The surface this antibody covered ran across helices, strands and loops of a multi-ubiquitin domain-containing protein from Nitrososphaera viennensis. It mixed charged side chains, including several glutamates, with nonpolar patches of methionine, proline and isoleucine.

The target sequence was: MVDLTRVTKEKMVFVNGKETPIIEESLTAEEVLERAGFAPTEYALYFSNDSKEKPVKDDKKILKIENGMKLEAVLKKPRDQ

The binder began as this antibody Fv: VH: QVQLVQSGAEVKKPGSSVKVSCKASGGIFSSGPISWVRQAPGQGLEWMGWIFATFQFPNYAQKFQGRVIITADESSNTAYMELNSLKSEDTAVYYCAKPLLYRKGGRILPAQGAFDIWGQGTMVTVSS VL: DIVLTQTPLSLPVSLGDQASISCRSSQSLLLSSGNTYLHWYLQKPGQSPKLLIYKVSNRVSGVPDRFSGSGSGTDFTLKISRVEAEDLGVYFCSQGTYNGPITFGAGTKLELK

Structure prediction before any mutation:
Amino acid sequence: MVDLTRVTKEKMVFVNGKETPIIEESLTAEEVLERAGFAPTEYALYFSNDSKEKPVKDDKKILKIENGMKLEAVLKKPRDQ
Amino acid sequence: QVQLVQSGAEVKKPGSSVKVSCKASGGIFSSGPISWVRQAPGQGLEWMGWIFATFQFPNYAQKFQGRVIITADESSNTAYMELNSLKSEDTAVYYCAKPLLYRKGGRILPAQGAFDIWGQGTMVTVSS
Amino acid sequence: DIVLTQTPLSLPVSLGDQASISCRSSQSLLLSSGNTYLHWYLQKPGQSPKLLIYKVSNRVSGVPDRFSGSGSGTDFTLKISRVEAEDLGVYFCSQGTYNGPITFGAGTKLELK
Repeated sequence: MVDLTRVTKEKMVFVNGKETPIIEESLTAEEVLERAGFAPTEYALYFSNDSKEKPVKDDKKILKIENGMKLEAVLKKPRDQ
Repeated sequence: QVQLVQSGAEVKKPGSSVKVSCKASGGIFSSGPISWVRQAPGQGLEWMGWIFATFQFPNYAQKFQGRVIITADESSNTAYMELNSLKSEDTAVYYCAKPLLYRKGGRILPAQGAFDIWGQGTMVTVSS
Repeated sequence: DIVLTQTPLSLPVSLGDQASISCRSSQSLLLSSGNTYLHWYLQKPGQSPKLLIYKVSNRVSGVPDRFSGSGSGTDFTLKISRVEAEDLGVYFCSQGTYNGPITFGAGTKLELK
């Protein structure tokens, strides 16, 4: 029987430069935001490579967590008033 | 065999420091954070902080910030909690603990705040 | 910090009784992901705490099915359908949001009348 503690590896992810240790091999974008202390209702997650590409905006999108990943939490646009 | 084994009981004077060890066996040392939790006699549990051993990355509860140092020694699979400037109210049993890991949808996840592996506890008595 | 308030603080029972213990959180524990990190332990005298229930309602392997957990948001309950002598001790809840320290309830002592 495989012991679950023996198959996990600690990884460090950076969200707005904040050290965010993660042991899961994958998380959704909203799980990454929550782990780093950013409310997914208020923030969207982006890769830090400064591309103008689509963000990791689907809160349910599963990301493979790699050690050293650099991500940005960016405020979602407020509702138009 | 998966277990956490702690150093023995200590009697300390006010103003001194204590360093409690927690040896992890069975491959669990670097597979999630090691937390430290204390319990004063007849009282509830109080989380002090954790460490991710791979990165030597501690996080402390604000109450203990500045007095607690949590470290890890990878060569001996041992974590340490050092508490400085001891006072009588620091008399407690000190535990190390690790979070439950569970499987869901092909993923292995920690249940944050759910400790399923505990050390046996280390009684630290602070008296003059 | 999130405060967990348990009621009652002492619960005298007879063997075979149903027991119910409440844990109320100072703020909602429901995360946007749908996770709720609210857990229950039993601690017997001279022993380390034993995890019984994780994430509101999931029994740890080996925990009897007379133990059940329920609740959402701020209000959570642990029930024991028929108390046995081995169930006596102090029960407490814990929570583990990633945005603050892990905190514990003050405990509920389950004891014989």

Every structure and outcome here came from a prediction model, and none was measured in a lab. Binder residues are marked HC for heavy chain or LC for light chain, and unmarked residues belong to the target. Numbering is sequential along each chain and follows no antibody scheme. Each round applied edits to the template, the best design so far, and was compared with it.

Round 1 made HC Ala53Phe and HC Thr54Leu in CDR-H2. The alanine had only grazed the target's Glu10, while the threonine lay against it and hydrogen-bonded to it through both backbone and side chain. The variant ranked far worse than the template. The model could not place it reliably, but losing a hydroxyl and adding nonpolar bulk beside a carboxylate probably contributed.

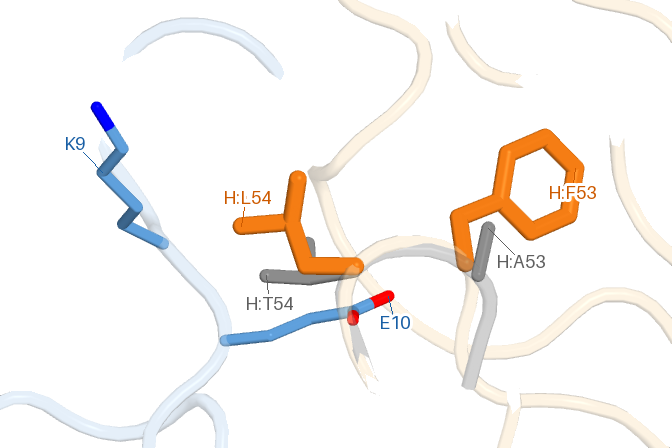
HC Ala53Phe and HC Thr54Leu beside Lys9 and Glu10, with old side chains gray, new ones orange and target residues blue. Each close-up shows one of several predicted models, with close polar atoms joined by dashes; the description keeps to bonds found in a majority of the models.

Round 2 paired HC Phe55Tyr in CDR-H2 with LC Ser32Asn in CDR-L1. The phenylalanine had rested on Glu10, Lys11, Met12 and Asn67, and the serine touched Pro40 while its backbone hydrogen-bonded to Glu34. Together the edits were predicted to impair binding severely, leaving no trustworthy structure. Tyrosine's hydroxyl may have lacked room or a partner, though the asparagine could also have mattered.

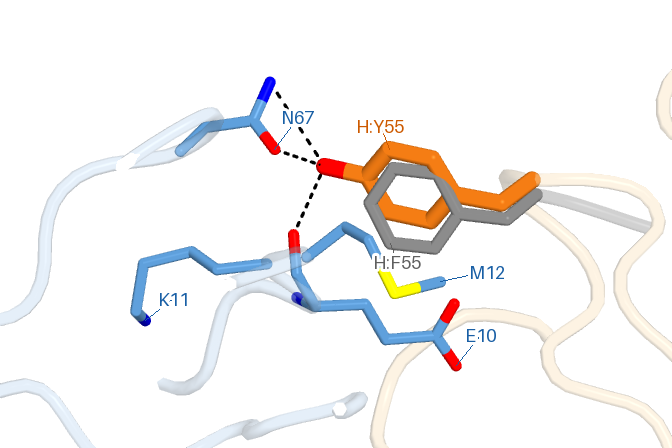
HC Phe55Tyr among Glu10, Lys11, Met12 and Asn67.

In round 3, CDR-H1 received HC Ser30Val and HC Gly32Tyr. The serine had brushed Glu10, and the glycine's backbone hydrogen-bonded to it. This design scored far below the template, and its placement was uncertain. Glycine permits tight approaches and unusual backbone angles, so a side chain there might have disrupted the bond.

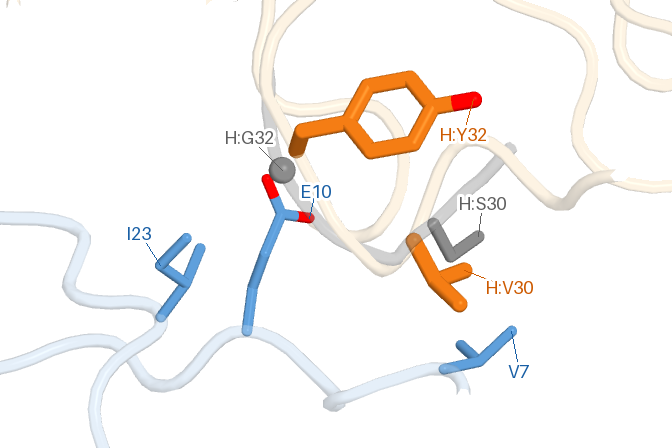
HC Ser30Val and HC Gly32Tyr near Val7, Glu10 and Ile23.

Round 4 enlarged two CDR-H2 rings with HC Phe55Tyr and HC Phe57Trp. The first phenylalanine had covered Glu10 through Met12 and Asn67, and the second lay on Met12, Glu19 and Pro21. The pair ranked much worse. No dependable contacts emerged, but with both rings sharing Met12, crowding was a plausible cause.

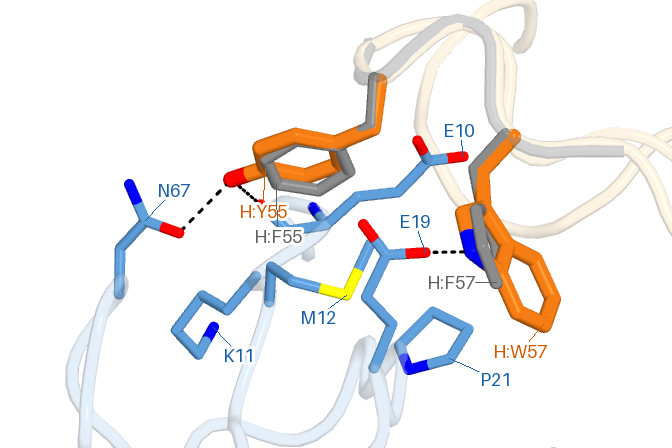
HC Phe55Tyr and HC Phe57Trp with Glu10, Met12, Glu19, Pro21 and Asn67.

Round 5 combined HC Gly32Ser, at the backbone bond to Glu10, with HC Leu109Ile, where CDR-H3 leaned on Glu24. It scored well below the template and gave no clear binding arrangement. Even serine may have been too much in the glycine's place, although isoleucine's different branching could not be excluded.

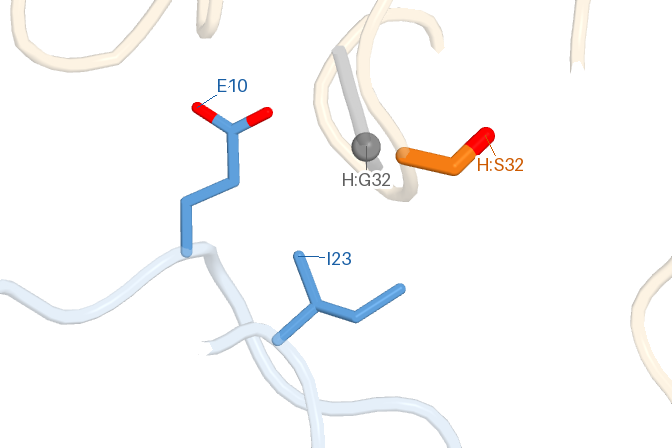
HC Gly32Ser beside Glu10 and Ile23.

Round 6 changed neighbors in CDR-L1 through LC Ser32Gly and LC Ser33Lys. Both serines had made backbone hydrogen bonds to Glu34, with the first also touching Pro40 and the second adding a side-chain bond to Glu34. The edits were predicted to impair binding, and the complex was left uncertain. Lysine's positive charge perhaps could not make up for a lost hydroxyl and a looser loop.

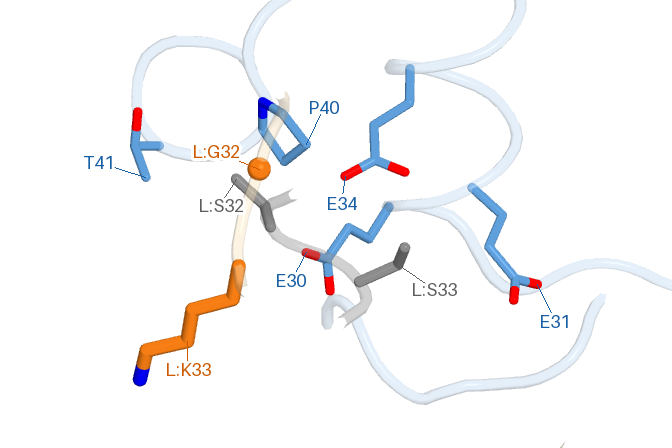
LC Ser32Gly and LC Ser33Lys near Glu30, Glu31, Glu34 and Pro40.

Round 7 introduced HC Gly27Gln and HC Phe52Gln. The CDR-H1 glycine had skimmed Thr5 and Arg6, while the CDR-H2 ring pressed against Glu10 and Pro21. The result ranked far worse. Without a reliable structure, one reasonable guess was that flexible, polar glutamine replaced a flat ring poorly against proline.

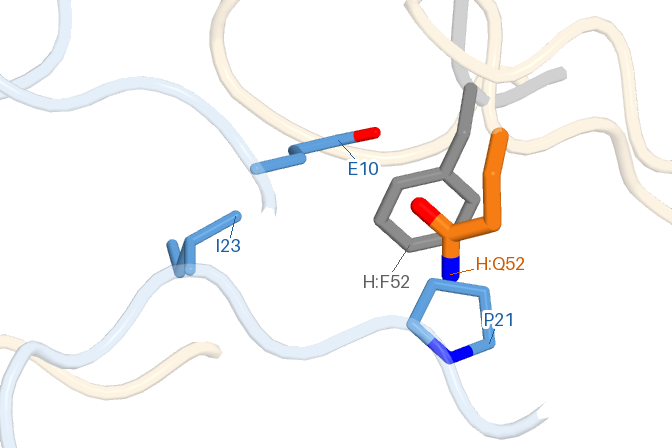
HC Phe52Gln with Glu10, Pro21 and Ile23.

Round 8 tried HC Phe55Ser, replacing the ring on the patch around Met12, and HC Ile108Phe, replacing a CDR-H3 contact with Val7. A large loss of binding was predicted, and the model settled on no convincing complex. Serine probably left too much of the patch uncovered, and the new ring may have been awkward near Val7.

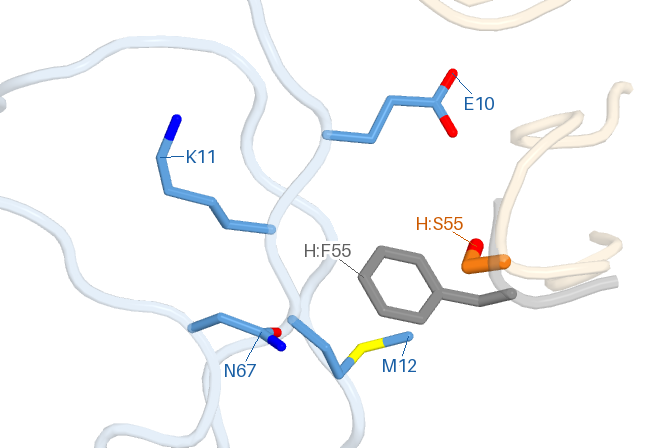
HC Phe55Ser, laid onto the earlier design's pose, with Glu10, Lys11, Met12 and Asn67.

Round 9 brought in HC Ile28His and LC Ser32His. The CDR-H1 isoleucine had touched Thr5, and the serine met Glu34 and Pro40. The variant ranked about level with the template and was not kept. HC His28 touched Thr5 and Arg6 and hydrogen-bonded to the Arg6 backbone, while LC His32 retained the serine's contacts and reached Thr41. Both sites evidently had room for a ring, but the extra contacts brought no net gain.

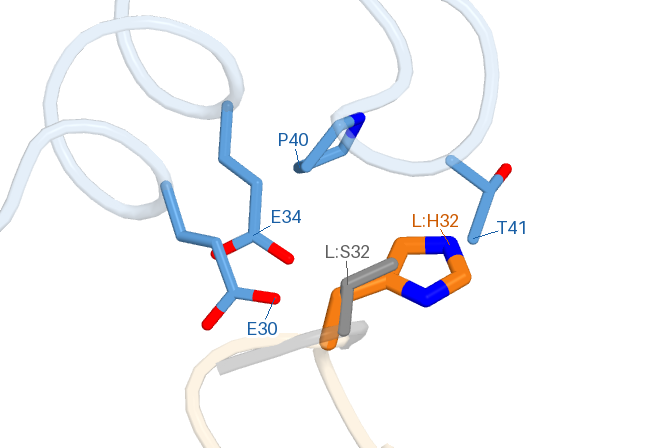
LC Ser32His near Glu30, Glu34, Pro40 and Thr41.

In round 10 the edits were HC Ser31Ala and HC Gly32Ser. The original serine had sat against Thr5 and hydrogen-bonded to its backbone, next to the glycine's bond to Glu10. The design scored far below the template and could not be positioned with confidence. The missing hydroxyl may have hurt, but suspicion grew around replacing the glycine.

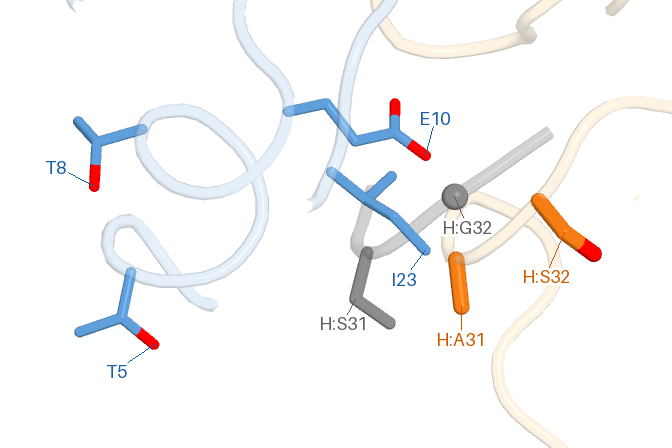
HC Ser31Ala and HC Gly32Ser with Thr5, Thr8, Glu10 and Ile23.

Round 11 made HC Thr54Tyr and LC Ser32Arg, replacing small residues hydrogen-bonded to Glu10 and Glu34, respectively. These edits were predicted to impair binding greatly, with no reliable view of the interface. Like leucine earlier, tyrosine probably could not reproduce threonine's close fit to Glu10. The arginine's share remained unknown.

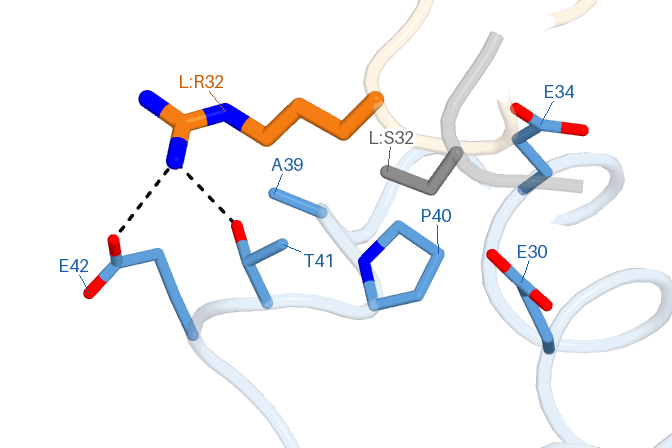
LC Ser32Arg among Glu30, Glu34, Pro40 and Glu42.

Round 12 applied HC Phe52Tyr and HC Phe55Leu. The first ring had contacted Glu10 and Pro21, and the second Glu10, Lys11, Met12 and Asn67. The pair ranked better and became the template. HC Tyr52 kept its contacts and added Ile23, HC Leu55 traded Asn67 for Pro21, and HC Thr54 stopped packing against Glu10. Retaining a ring at one site and a sizeable nonpolar group at the other probably preserved the fit, though neither edit could be credited alone.

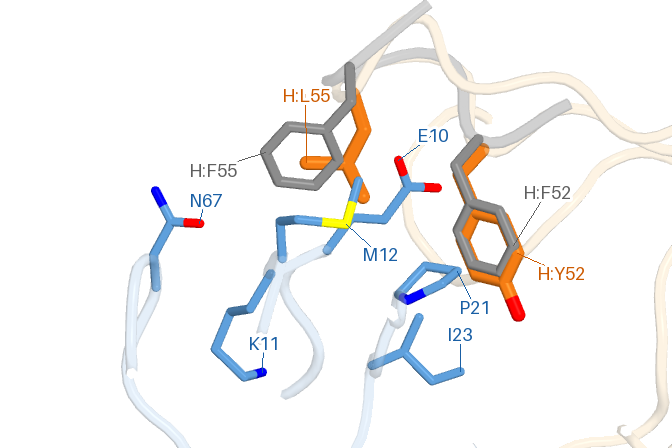
HC Phe52Tyr and HC Phe55Leu with Glu10, Met12, Pro21, Ile23 and Asn67.

Round 13 tested HC Ser30Glu and HC Leu55Tyr. The serine had been just within reach of Glu10, and the leucine covered Glu10, Lys11, Met12 and Pro21. This variant scored far below the template, with its position unresolved. The added glutamate may have repelled Glu10, and HC Tyr55 had again accompanied a steep drop.

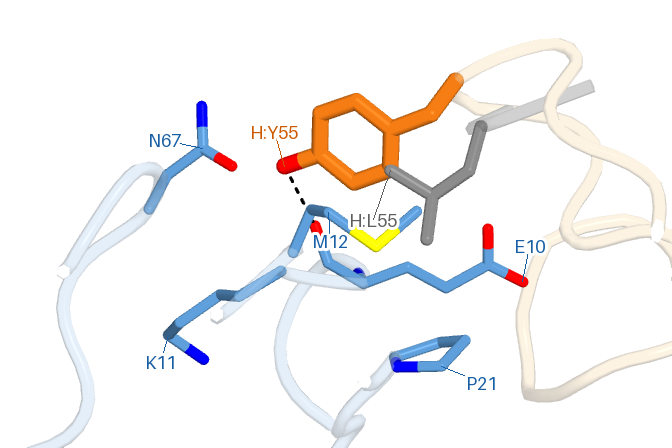
HC Leu55Tyr beside Glu10, Lys11, Met12, Pro21 and Asn67.

Round 14 joined HC Gly27Thr to LC Tyr98Pro. The glycine had made only glancing contact with Thr5, and the CDR-L3 tyrosine lay against Arg35. The edits were predicted to improve binding, and both were carried forward. HC Thr27 hydrogen-bonded to Thr5, and LC Pro98 still met Arg35. Elsewhere, HC Arg103 reached Leu4, HC Leu55 gained a backbone bond to Glu10, and HC Thr54 exchanged its side-chain bond to Glu10 for packing. The new bond to Thr5, a loop stiffened by proline, or both could have helped.

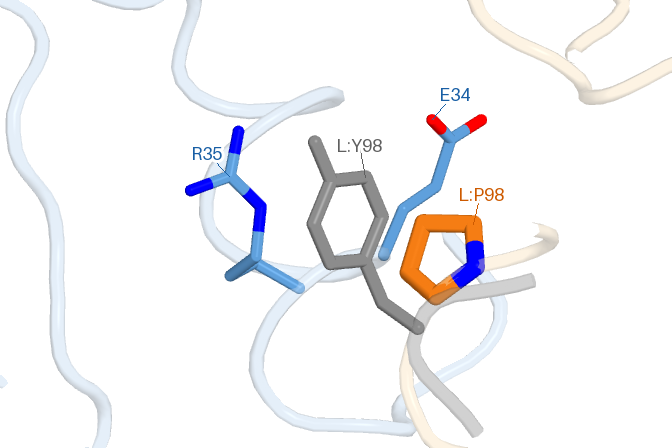
LC Tyr98Pro next to Glu34 and Arg35.

Round 15 combined HC Gly32Ser with the reversal HC Tyr52Phe. The glycine had still held Glu10 by its backbone, and the tyrosine touched Glu10, Pro21 and Ile23. The design ranked much worse and yielded no credible complex. Since phenylalanine had fitted in the starting design, the serine was the likelier cause.

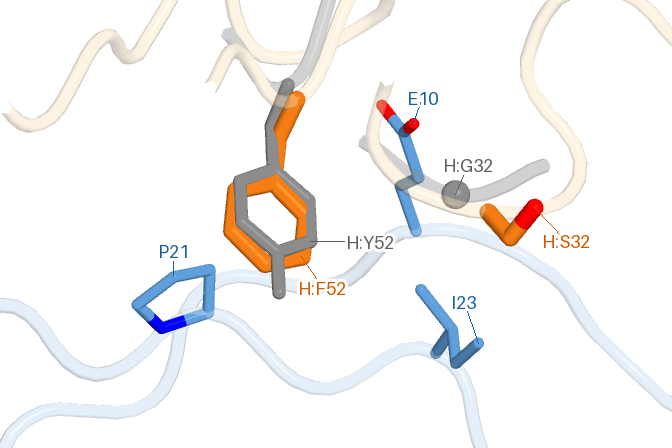
HC Gly32Ser and HC Tyr52Phe near Glu10, Pro21 and Ile23.

Round 16 made HC Leu55Val and, in CDR-H3, HC Tyr102Met. The leucine had spanned Glu10, Lys11, Met12 and Pro21, with its backbone bonded to Glu10, whereas the tyrosine scarcely met Leu4. The pair scored well below the template. Its contacts could not be trusted, but valine may have been too short to cover the patch.

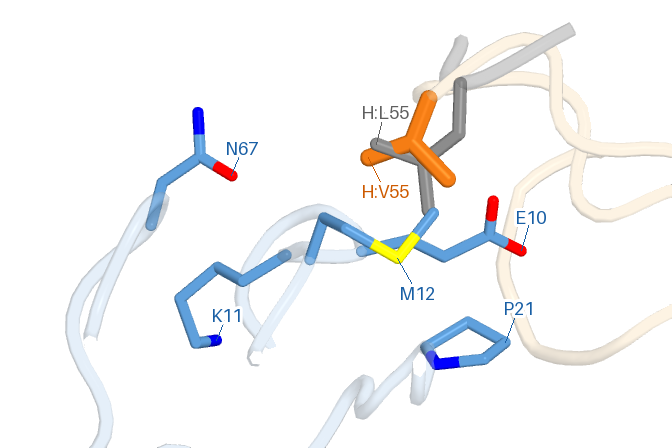
HC Leu55Val with Glu10, Lys11, Met12, Pro21 and Asn67.

Round 17 paired HC Leu55Phe, on that same patch, with HC Pro110Leu in CDR-H3, where proline had rested on Ile23 and Glu24. The variant scored above the template and replaced it. HC Phe55 regained Asn67, giving up Pro21 and the backbone bond to Glu10. HC Leu110 stayed on Ile23 and made a backbone hydrogen bond to Glu24, plausibly using the amide hydrogen that proline lacks.

Around them, HC Trp50 met Pro21, HC Gln112 met Arg35, and HC Thr54 recovered its side-chain bond to Glu10, while HC Tyr52 lost Ile23 and LC Ser32 lost a contact with Glu30. The gain could not be assigned to either edit alone.

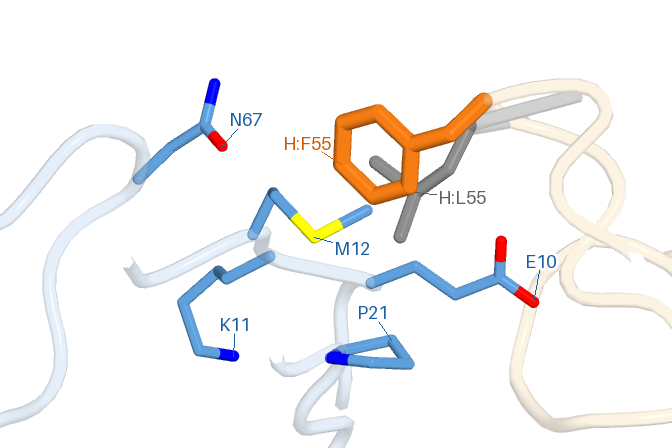
HC Leu55Phe among Glu10, Lys11, Met12, Pro21 and Asn67.

That design was the best overall, ranking far better than the start with a confidently predicted interface. It carried HC Gly27Thr, HC Phe52Tyr, HC Pro110Leu and LC Tyr98Pro, with HC Phe55 restored.

Its sequence was: VH: QVQLVQSGAEVKKPGSSVKVSCKASGTIFSSGPISWVRQAPGQGLEWMGWIYATFQFPNYAQKFQGRVIITADESSNTAYMELNSLKSEDTAVYYCAKPLLYRKGGRILLAQGAFDIWGQGTMVTVSS VL: DIVLTQTPLSLPVSLGDQASISCRSSQSLLLSSGNTYLHWYLQKPGQSPKLLIYKVSNRVSGVPDRFSGSGSGTDFTLKISRVEAEDLGVYFCSQGTPNGPITFGAGTKLELK

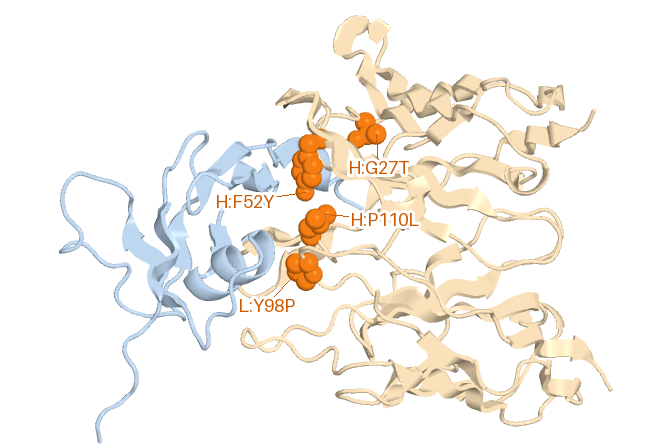
The whole final complex, with the target pale blue, the binder pale orange and side chains that differ from the start as orange spheres.

For this target, the predictions favored a close fit around Glu10, with hydrogen bonds from the backbones of HC Gly32, HC Ala53 and HC Thr54 and from the threonine's hydroxyl. Beside it, they favored aromatic rings at HC 52 and HC 57 against Pro21, and phenylalanine or leucine at HC 55 over Met12. The other acidic site, Glu34, was held by LC Ser32 and LC Ser33, with HC Arg107 forming a salt bridge to nearby Glu31. The higher-ranked combinations added a small hydrogen-bonding side chain at HC 27 for Thr5, proline at LC 98 against Arg35, and a nonpolar residue at HC 110 whose backbone could bond to Glu24.

The predictions argued against giving HC 32 a side chain, putting bulk at HC 53 or HC 54, removing the ring at HC 52, or placing tyrosine, serine or valine at HC 55. Because the edits came in pairs, the firmest warnings were those that recurred with different partners: replacing HC Gly32 and putting tyrosine at HC 55.